Mutating a nanobody against a Pleosporales SAM domain-containing protein

The target, a SAM domain-containing protein from Pleosporales, possibly just one domain of it: MSFRALPQSADRKTLFAKLGLNDQVHRLMLEEAARSRDRLSIDPQNLTPHAKSNARVAQPYKWDQLSEMAKYSAQKDLAKYASEYTKPYYEQGWWTNGDNEENWVARWYLWHSFRYRDNRDNRGQVCE

The starting nanobody, numbered sequentially like the target: QVQLQESGGGLVQAGGSLRLSCAASGQTFSIRNMGWFRQAPGKEREFVALIVWDKGTTYYADSVQGRFTISRDNAETTVYLQMNSLKPEDTAVYYCAAQLRTGSSSGEPFSYWGQGTQVTVSS

The two are predicted to dock like this:
């Protein structure tokens, strides 16, 4: 069975408890993830085949328009190139699902970074 | 499965040192990471230190950087936390934790935890 990421029902309190996080580190991880989101959102090679063929798809790309291959690669890069202050928390996120090595911490932050941007653009800004 | 047993906690004066040990035992397992967490009364559990088992790479929370050292003994499947220059704010129950490579449960950063050992730093 493939498990993609922690459910979005995993709230901030649960995340903090599992990783031993504090607010300062959390803010740094959000900033790193936002930069990864921005890079992921502008490269048309990251689009699904369906989204590539749709003329109405425009930058910045949305989460559902991006391929799982691109999302997986971005998650690994986020964890690999994290700063010294955030790296130990991403290191806790590695797990093996079948033949694949995945990082649920990186996926959580990357997905929420898209959500933060897209909700801000639609509803006015509230920081997490 | 795997069992973790901490030892080495106790009472020490500020500026002193303690060394914690955590031995892993049990059925066949492959370790990805081992680490130390701590929880002071009325506070959330926080990360302290982590060692990546294969490479020996170590990471520390900012609050203990330069004072604490995590190390391992591969042969005994044991991790240590050397705590120097202890401060009253280091008072907590310290937990050893292990993350295995063969775990099937998604989203578990550390699946195995010790019972904890009390460290008390008096001023």

Every structure and binding effect described here is a computational prediction, not a measurement.

With R32Q/L50I/P109F, binding was predicted to be far poorer than in the starting design. The nanobody's Arg32 had lain against the target's Trp94, hydrogen-bonded to Thr96 and formed a salt bridge with Glu101. Its Leu50 had rested on target Glu91, and its Pro109 among Lys18, Leu19, Gln92 and Trp104. The mutant had no reliable pose, and the lost charge, reshaped leucine or bulky new ring could each have been responsible.

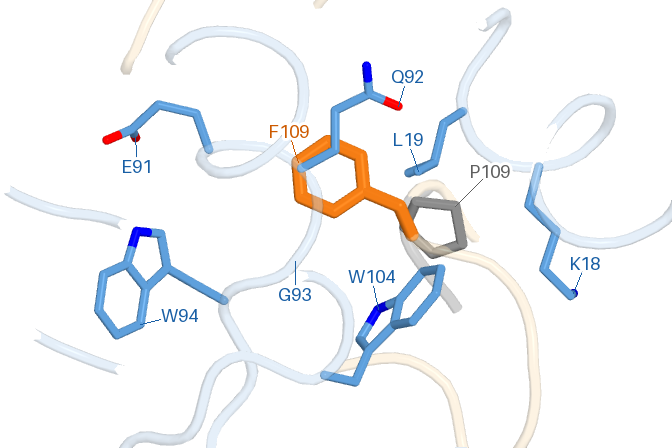
P109F overlaid on the earlier pose, with the old side chain gray, the new one orange and target residues, including Lys18, Leu19, Gln92 and Trp104, blue. These views use one predicted model apiece and draw its polar contacts as dashes; the description keeps to bonds found in a majority of the models.

E108F was favorable for predicted binding and became the current lead. This CDR3 position gave up a salt bridge with the target's Lys18 and instead set a phenyl ring against Phe3, Ala5 and Trp104. Covering that nonpolar patch was probably worth more than the ion pair, which had to compete with water. Elsewhere, the nanobody's Asp62 came to rest on target Tyr85, while its Ser106 eased away from Phe3.

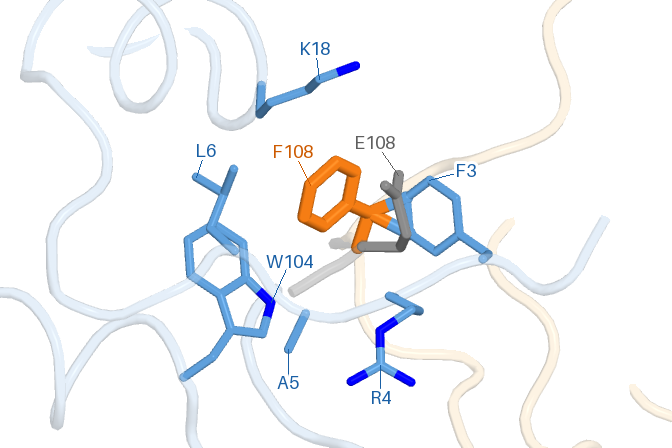
E108F with the target's Phe3, Ala5, Lys18 and Trp104.

Swapping in P109K gave a much weaker predicted binder than the current lead, with no dependable pose. The proline had fitted against the target's Leu19 and Trp104, beside Lys18 and Gln92. Lysine would loosen the CDR3 backbone and bring a positive charge near Lys18, so I suspect the site needs a compact, rigid, nonpolar residue.

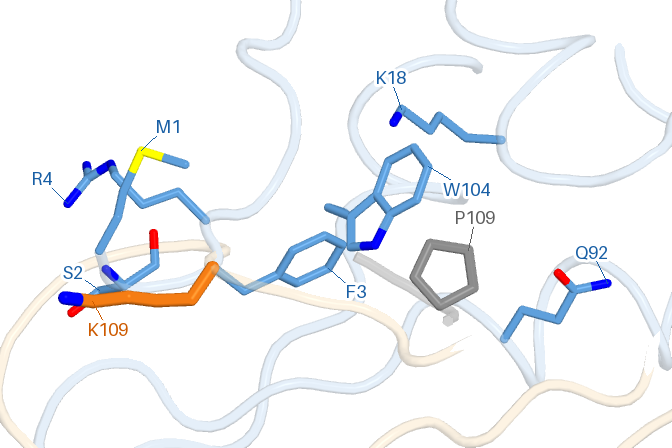
P109K overlaid on the earlier pose, near the target's Lys18, Gln92 and Trp104.

Under S105N/S106Q/F108L, modelled binding was worse. Both serines had only grazed the target's Phe3, and their replacements made similarly faint contacts around Trp95. Leu108 merely brushed Phe3, Gln92 and Trp104, where phenylalanine had sat firmly on the nonpolar patch. Losing the broad aromatic face is a plausible cause, though the leucine was not tested alone.

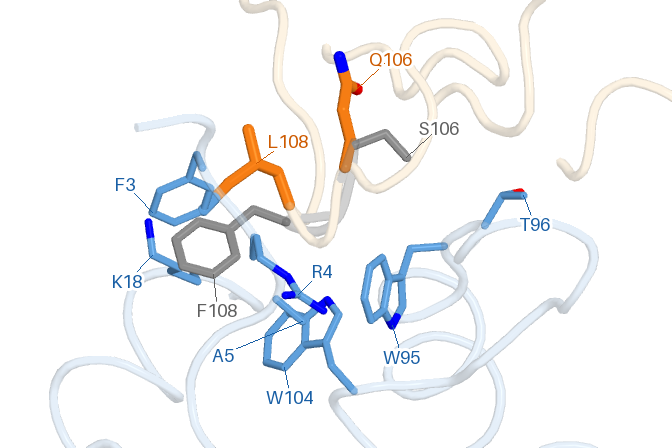
F108L and S106Q with the target's Phe3, Trp95, Thr96 and Trp104.

In the V52K/Q99W/F108Y mutant, the predicted interaction was greatly weakened, and no convincing pose emerged. Val52 in CDR2 had leaned on the target's Glu91, and Gln99 in CDR3 had hydrogen-bonded to the backbone of target Gln92. Tryptophan might not fit in place of that amide, and tyrosine would add a hydroxyl by the nonpolar patch. Lysine could in principle pair with Glu91, but the individual effects could not be separated.

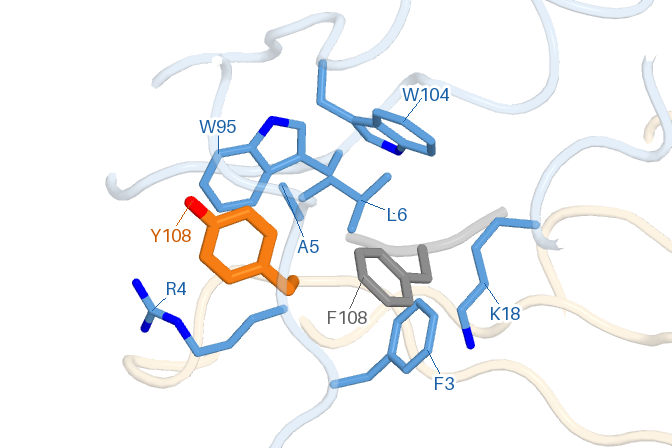
F108Y overlaid on the earlier pose, beside the target's Phe3, Ala5 and Trp104.

The T102V mutant was predicted to bind about as well as the current lead, which stayed in place. Neither threonine nor valine at this CDR3 position kept up contact with the target, so exchanging a hydroxyl for a methyl presumably had little to act on.

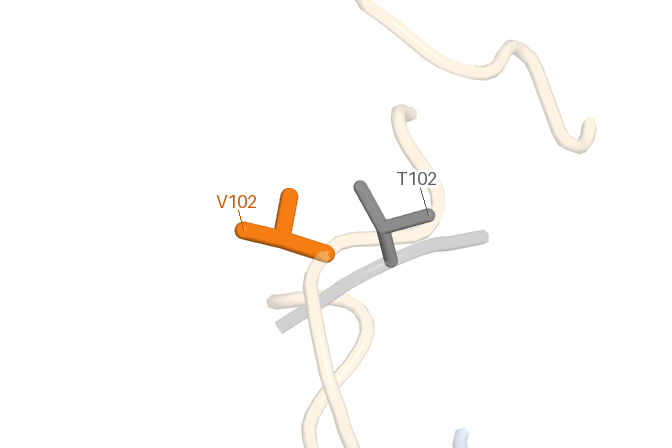
T102V, with no target residue close enough to be drawn.

When S106T/G107R/S111P was introduced, the expected binding was far poorer. All three original CDR3 residues had only skimmed the target's Phe3, and the mutant could not be placed reliably. Such light contacts do not explain the loss. Replacing a glycine and adding a proline both restrict the backbone, which may have distorted the loop carrying Phe108 and Pro109.

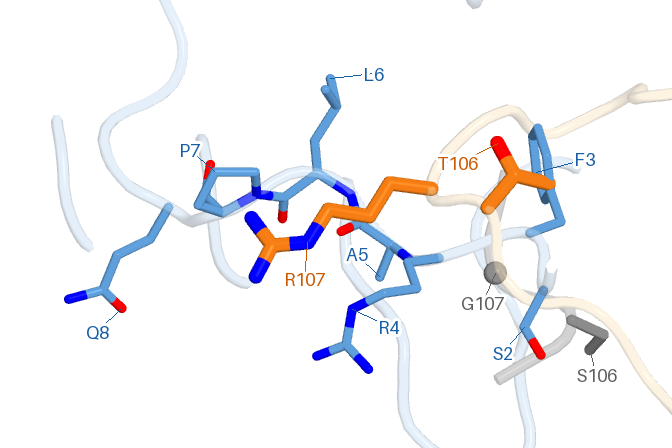
G107R and S106T overlaid on the earlier pose, near the target's Phe3, Arg4 and Ala5.

S105R was neutral for predicted binding and did not displace the current lead. The serine had just reached the target's Phe3, while the arginine found no lasting partner. Its long, charged side chain probably stayed in solvent.

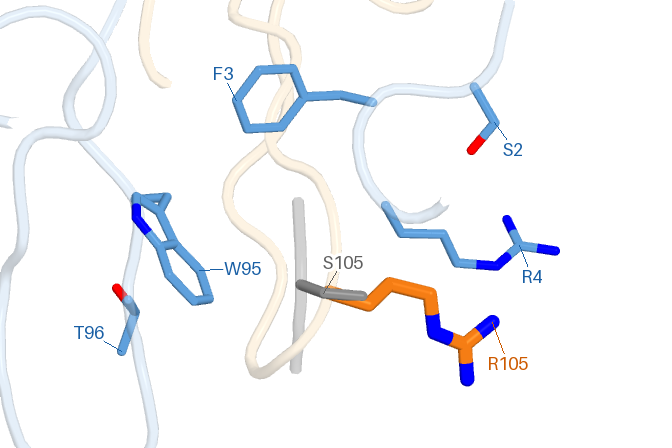
S105R with the target's Phe3, Arg4, Trp95 and Thr96.

Swapping in F108H left a much weaker binder by prediction, without a trustworthy pose. Histidine is aromatic, but smaller and more polar than the phenylalanine that had covered the target's Phe3, Ala5 and Trp104. It probably suited that patch poorly while also lacking the original glutamate's ability to pair with Lys18.

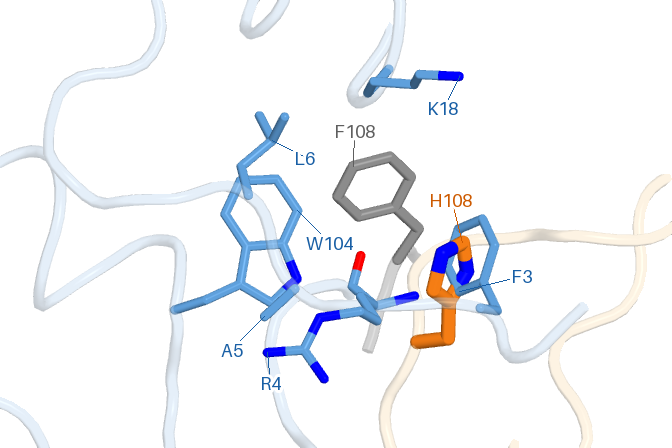
F108H overlaid on the earlier pose, with the target's Phe3, Ala5, Lys18 and Trp104.

Under S106G, computed binding was essentially unaffected, and the current lead was kept. Glycine brushed the target's Phe3, as serine had, and also Trp95, suggesting that the serine side chain contributed little.

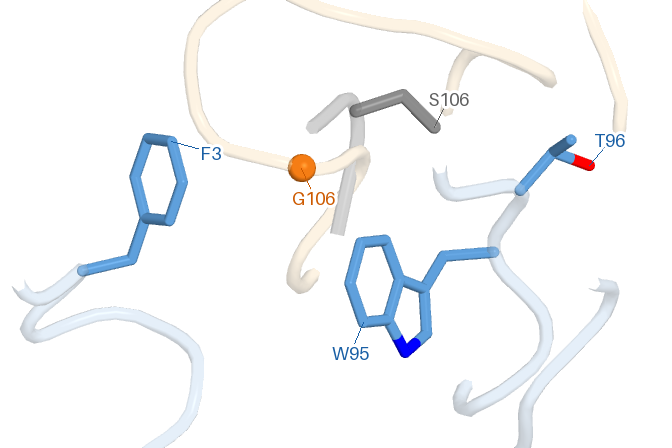
S106G with the target's Phe3, Trp95 and Thr96.

In the N33S/T102V/S105R mutant, the predicted interaction was greatly strengthened, and this became the current lead. The new residues themselves touched little: Ser33 in CDR1 lost the asparagine's faint contact with the target's Glu91, Val102 grazed Trp95 and Thr96, and Arg105 had no steady partner. The larger changes were around them. The nanobody's Arg32 moved its salt bridge from target Glu101 to Glu91, its Phe37 and Leu50 settled against Leu19 and Glu91 respectively, and its Phe110 left Gln92.

Since T102V and S105R had each been neutral, it is tempting to think that the smaller Ser33 made room around the target's Glu91. N33S was never tried alone, however, and the gain may have needed the combination.

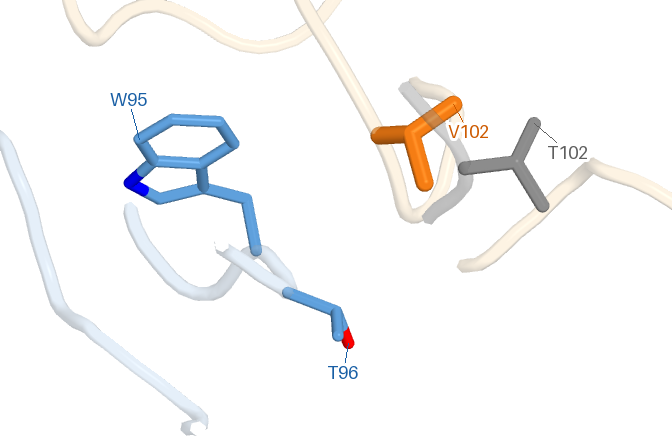
T102V near the target's Trp95 and Thr96, with the old binder overlaid on the new pose.

The R32V/G103L/S104I mutant was predicted to bind far worse than the new lead and had no settled pose. Valine could not keep Arg32's salt bridge with the target's Glu91 and would offer less reach toward Trp94. Gly103 and Ser104 had only skimmed target Trp95, but bulkier residues there might also have strained CDR3.

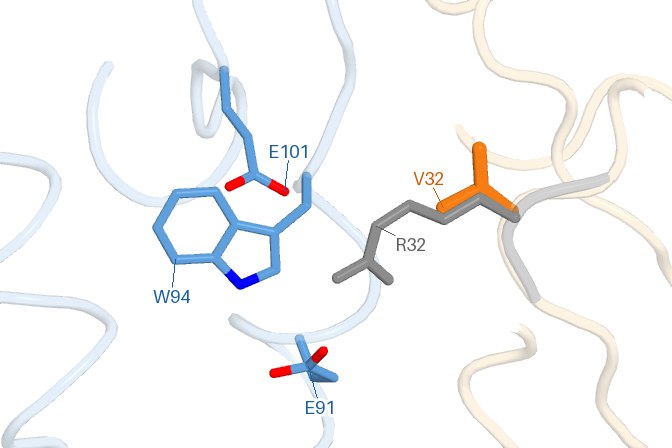
R32V overlaid on the earlier pose, with the target's Glu91, Trp94 and Glu101.

With L50G/S104R/P109S, binding was likely to be far poorer, and the model found no reliable arrangement. In the current lead, Leu50 lay against the target's Glu91 and Gln92, Pro109 against Trp95 and Trp104, and Ser104 only lightly against Trp95. Glycine and serine would strip nonpolar surface from the two firmer contacts, a reasonable explanation, though the added arginine could not be excluded.

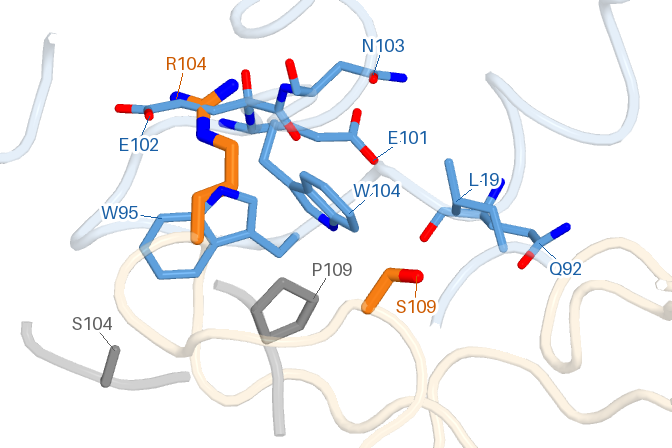
P109S and S104R overlaid on the earlier pose, near the target's Gln92, Trp95 and Trp104.

R32K/F108M/P109H was strongly unfavorable for predicted binding, leaving the pose undetermined. Lysine kept Arg32's charge but lacked its flat guanidinium group, which may suit the target's Glu91 and Trp94 together. Methionine removed the ring that had met target Phe3 and Trp104, and histidine put a larger, polar group where proline had met Trp95 and Trp104. Any of these could have mattered.

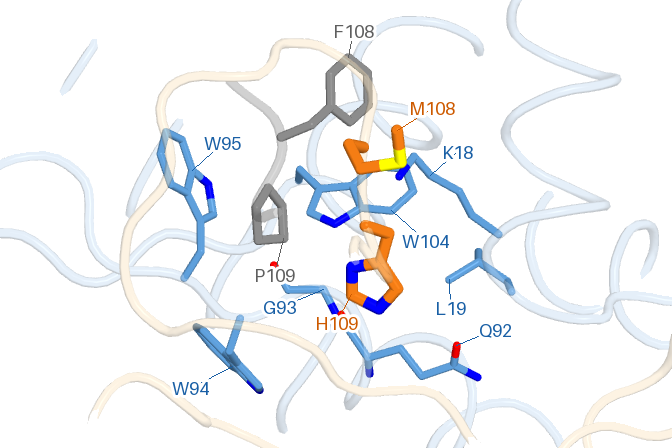
F108M and P109H overlaid on the earlier pose, with the target's Lys18, Trp95 and Trp104.

Swapping in W53M/Q99F/F108G produced a far weaker predicted binder with no credible pose. Trp53 in CDR2 had made no sustained target contact, so suspicion falls more on the other two mutations. Phenylalanine could not reproduce Gln99's hydrogen bond to the backbone of target Gln92, and glycine at 108 left no side chain to cover Phe3 and Trp104.

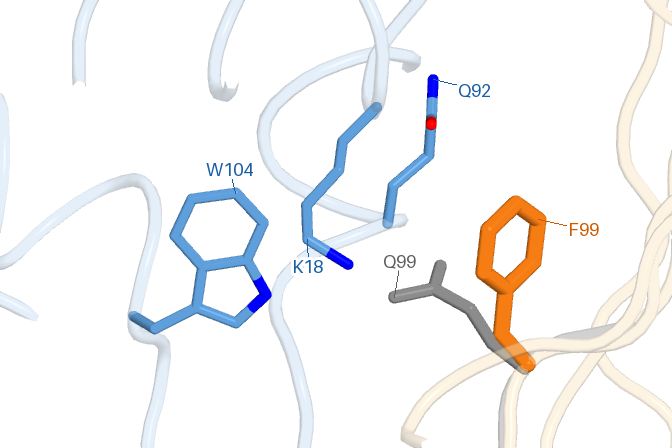
Q99F overlaid on the earlier pose, with the target's Lys18, Gln92 and Trp104.

Under L50E, modelled binding was far worse, and no dependable pose remained. The leucine had rested on the target's Glu91 and Gln92. A carboxylate there would probably repel Glu91 and be costly to shield from water. A contact with polar residues can still call for a nonpolar side chain.

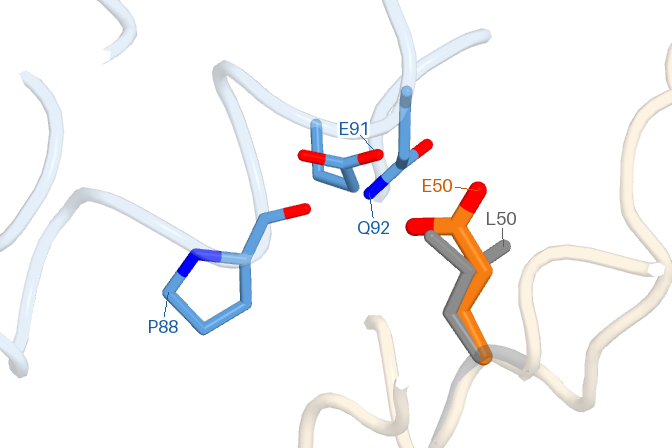
L50E overlaid on the earlier pose, with the target's Pro88, Glu91 and Gln92.

The best design overall carried N33S/T102V/S105R/E108F and was predicted to bind far better than the start, with a confidently modelled interface: QVQLQESGGGLVQAGGSLRLSCAASGQTFSIRSMGWFRQAPGKEREFVALIVWDKGTTYYADSVQGRFTISRDNAETTVYLQMNSLKPEDTAVYYCAAQLRVGSRSGFPFSYWGQGTQVTVSS

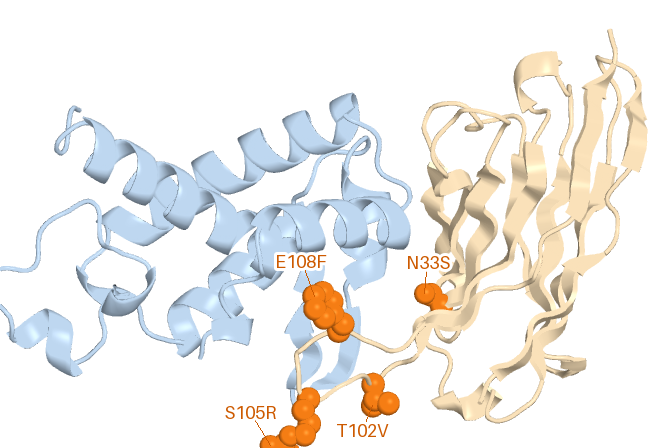
The whole final complex, with the target pale blue, the nanobody pale orange and the side chains that differ from the start as orange spheres.

For this target, the predictions favor nonpolar rings at the nanobody's CDR3 positions 108 and 109: phenylalanine against the target's Phe3 and Trp104, and proline against Trp95 and Trp104. Around the target's helical Glu91 and Gln92, they favor nonpolar Leu50 and Val52, Tyr59 hydrogen-bonding to Glu91, Arg32 pairing with Glu91 while resting on Trp94, and Gln99 bonding to the Gln92 backbone. The support for Arg32, Val52 and Gln99 came only from contacts and combined mutants, and Ser33 is best kept together with Val102 and Arg105.

Other modelled contacts were never tested by mutation, including Tyr59's. In the framework, Phe37 covered the target's Leu19 and Gly20, while Phe47 met Pro88, Tyr89 and Gln92 and made a backbone hydrogen bond with Gly20. Arg45 bonded to the backbone of target Ala17, and Asp62 lay against Tyr85. In CDR3, Arg101 paired backbone to backbone with the target's strand residue Thr96.

The predictions argue most directly against an acid at nanobody position 50, histidine at 108 and lysine at 109. Positions 102, 105 and 106 each tolerated the single mutation tried, but adding bulk or backbone restraint at several CDR3 positions at once looks risky, even where the residues hardly reach the target.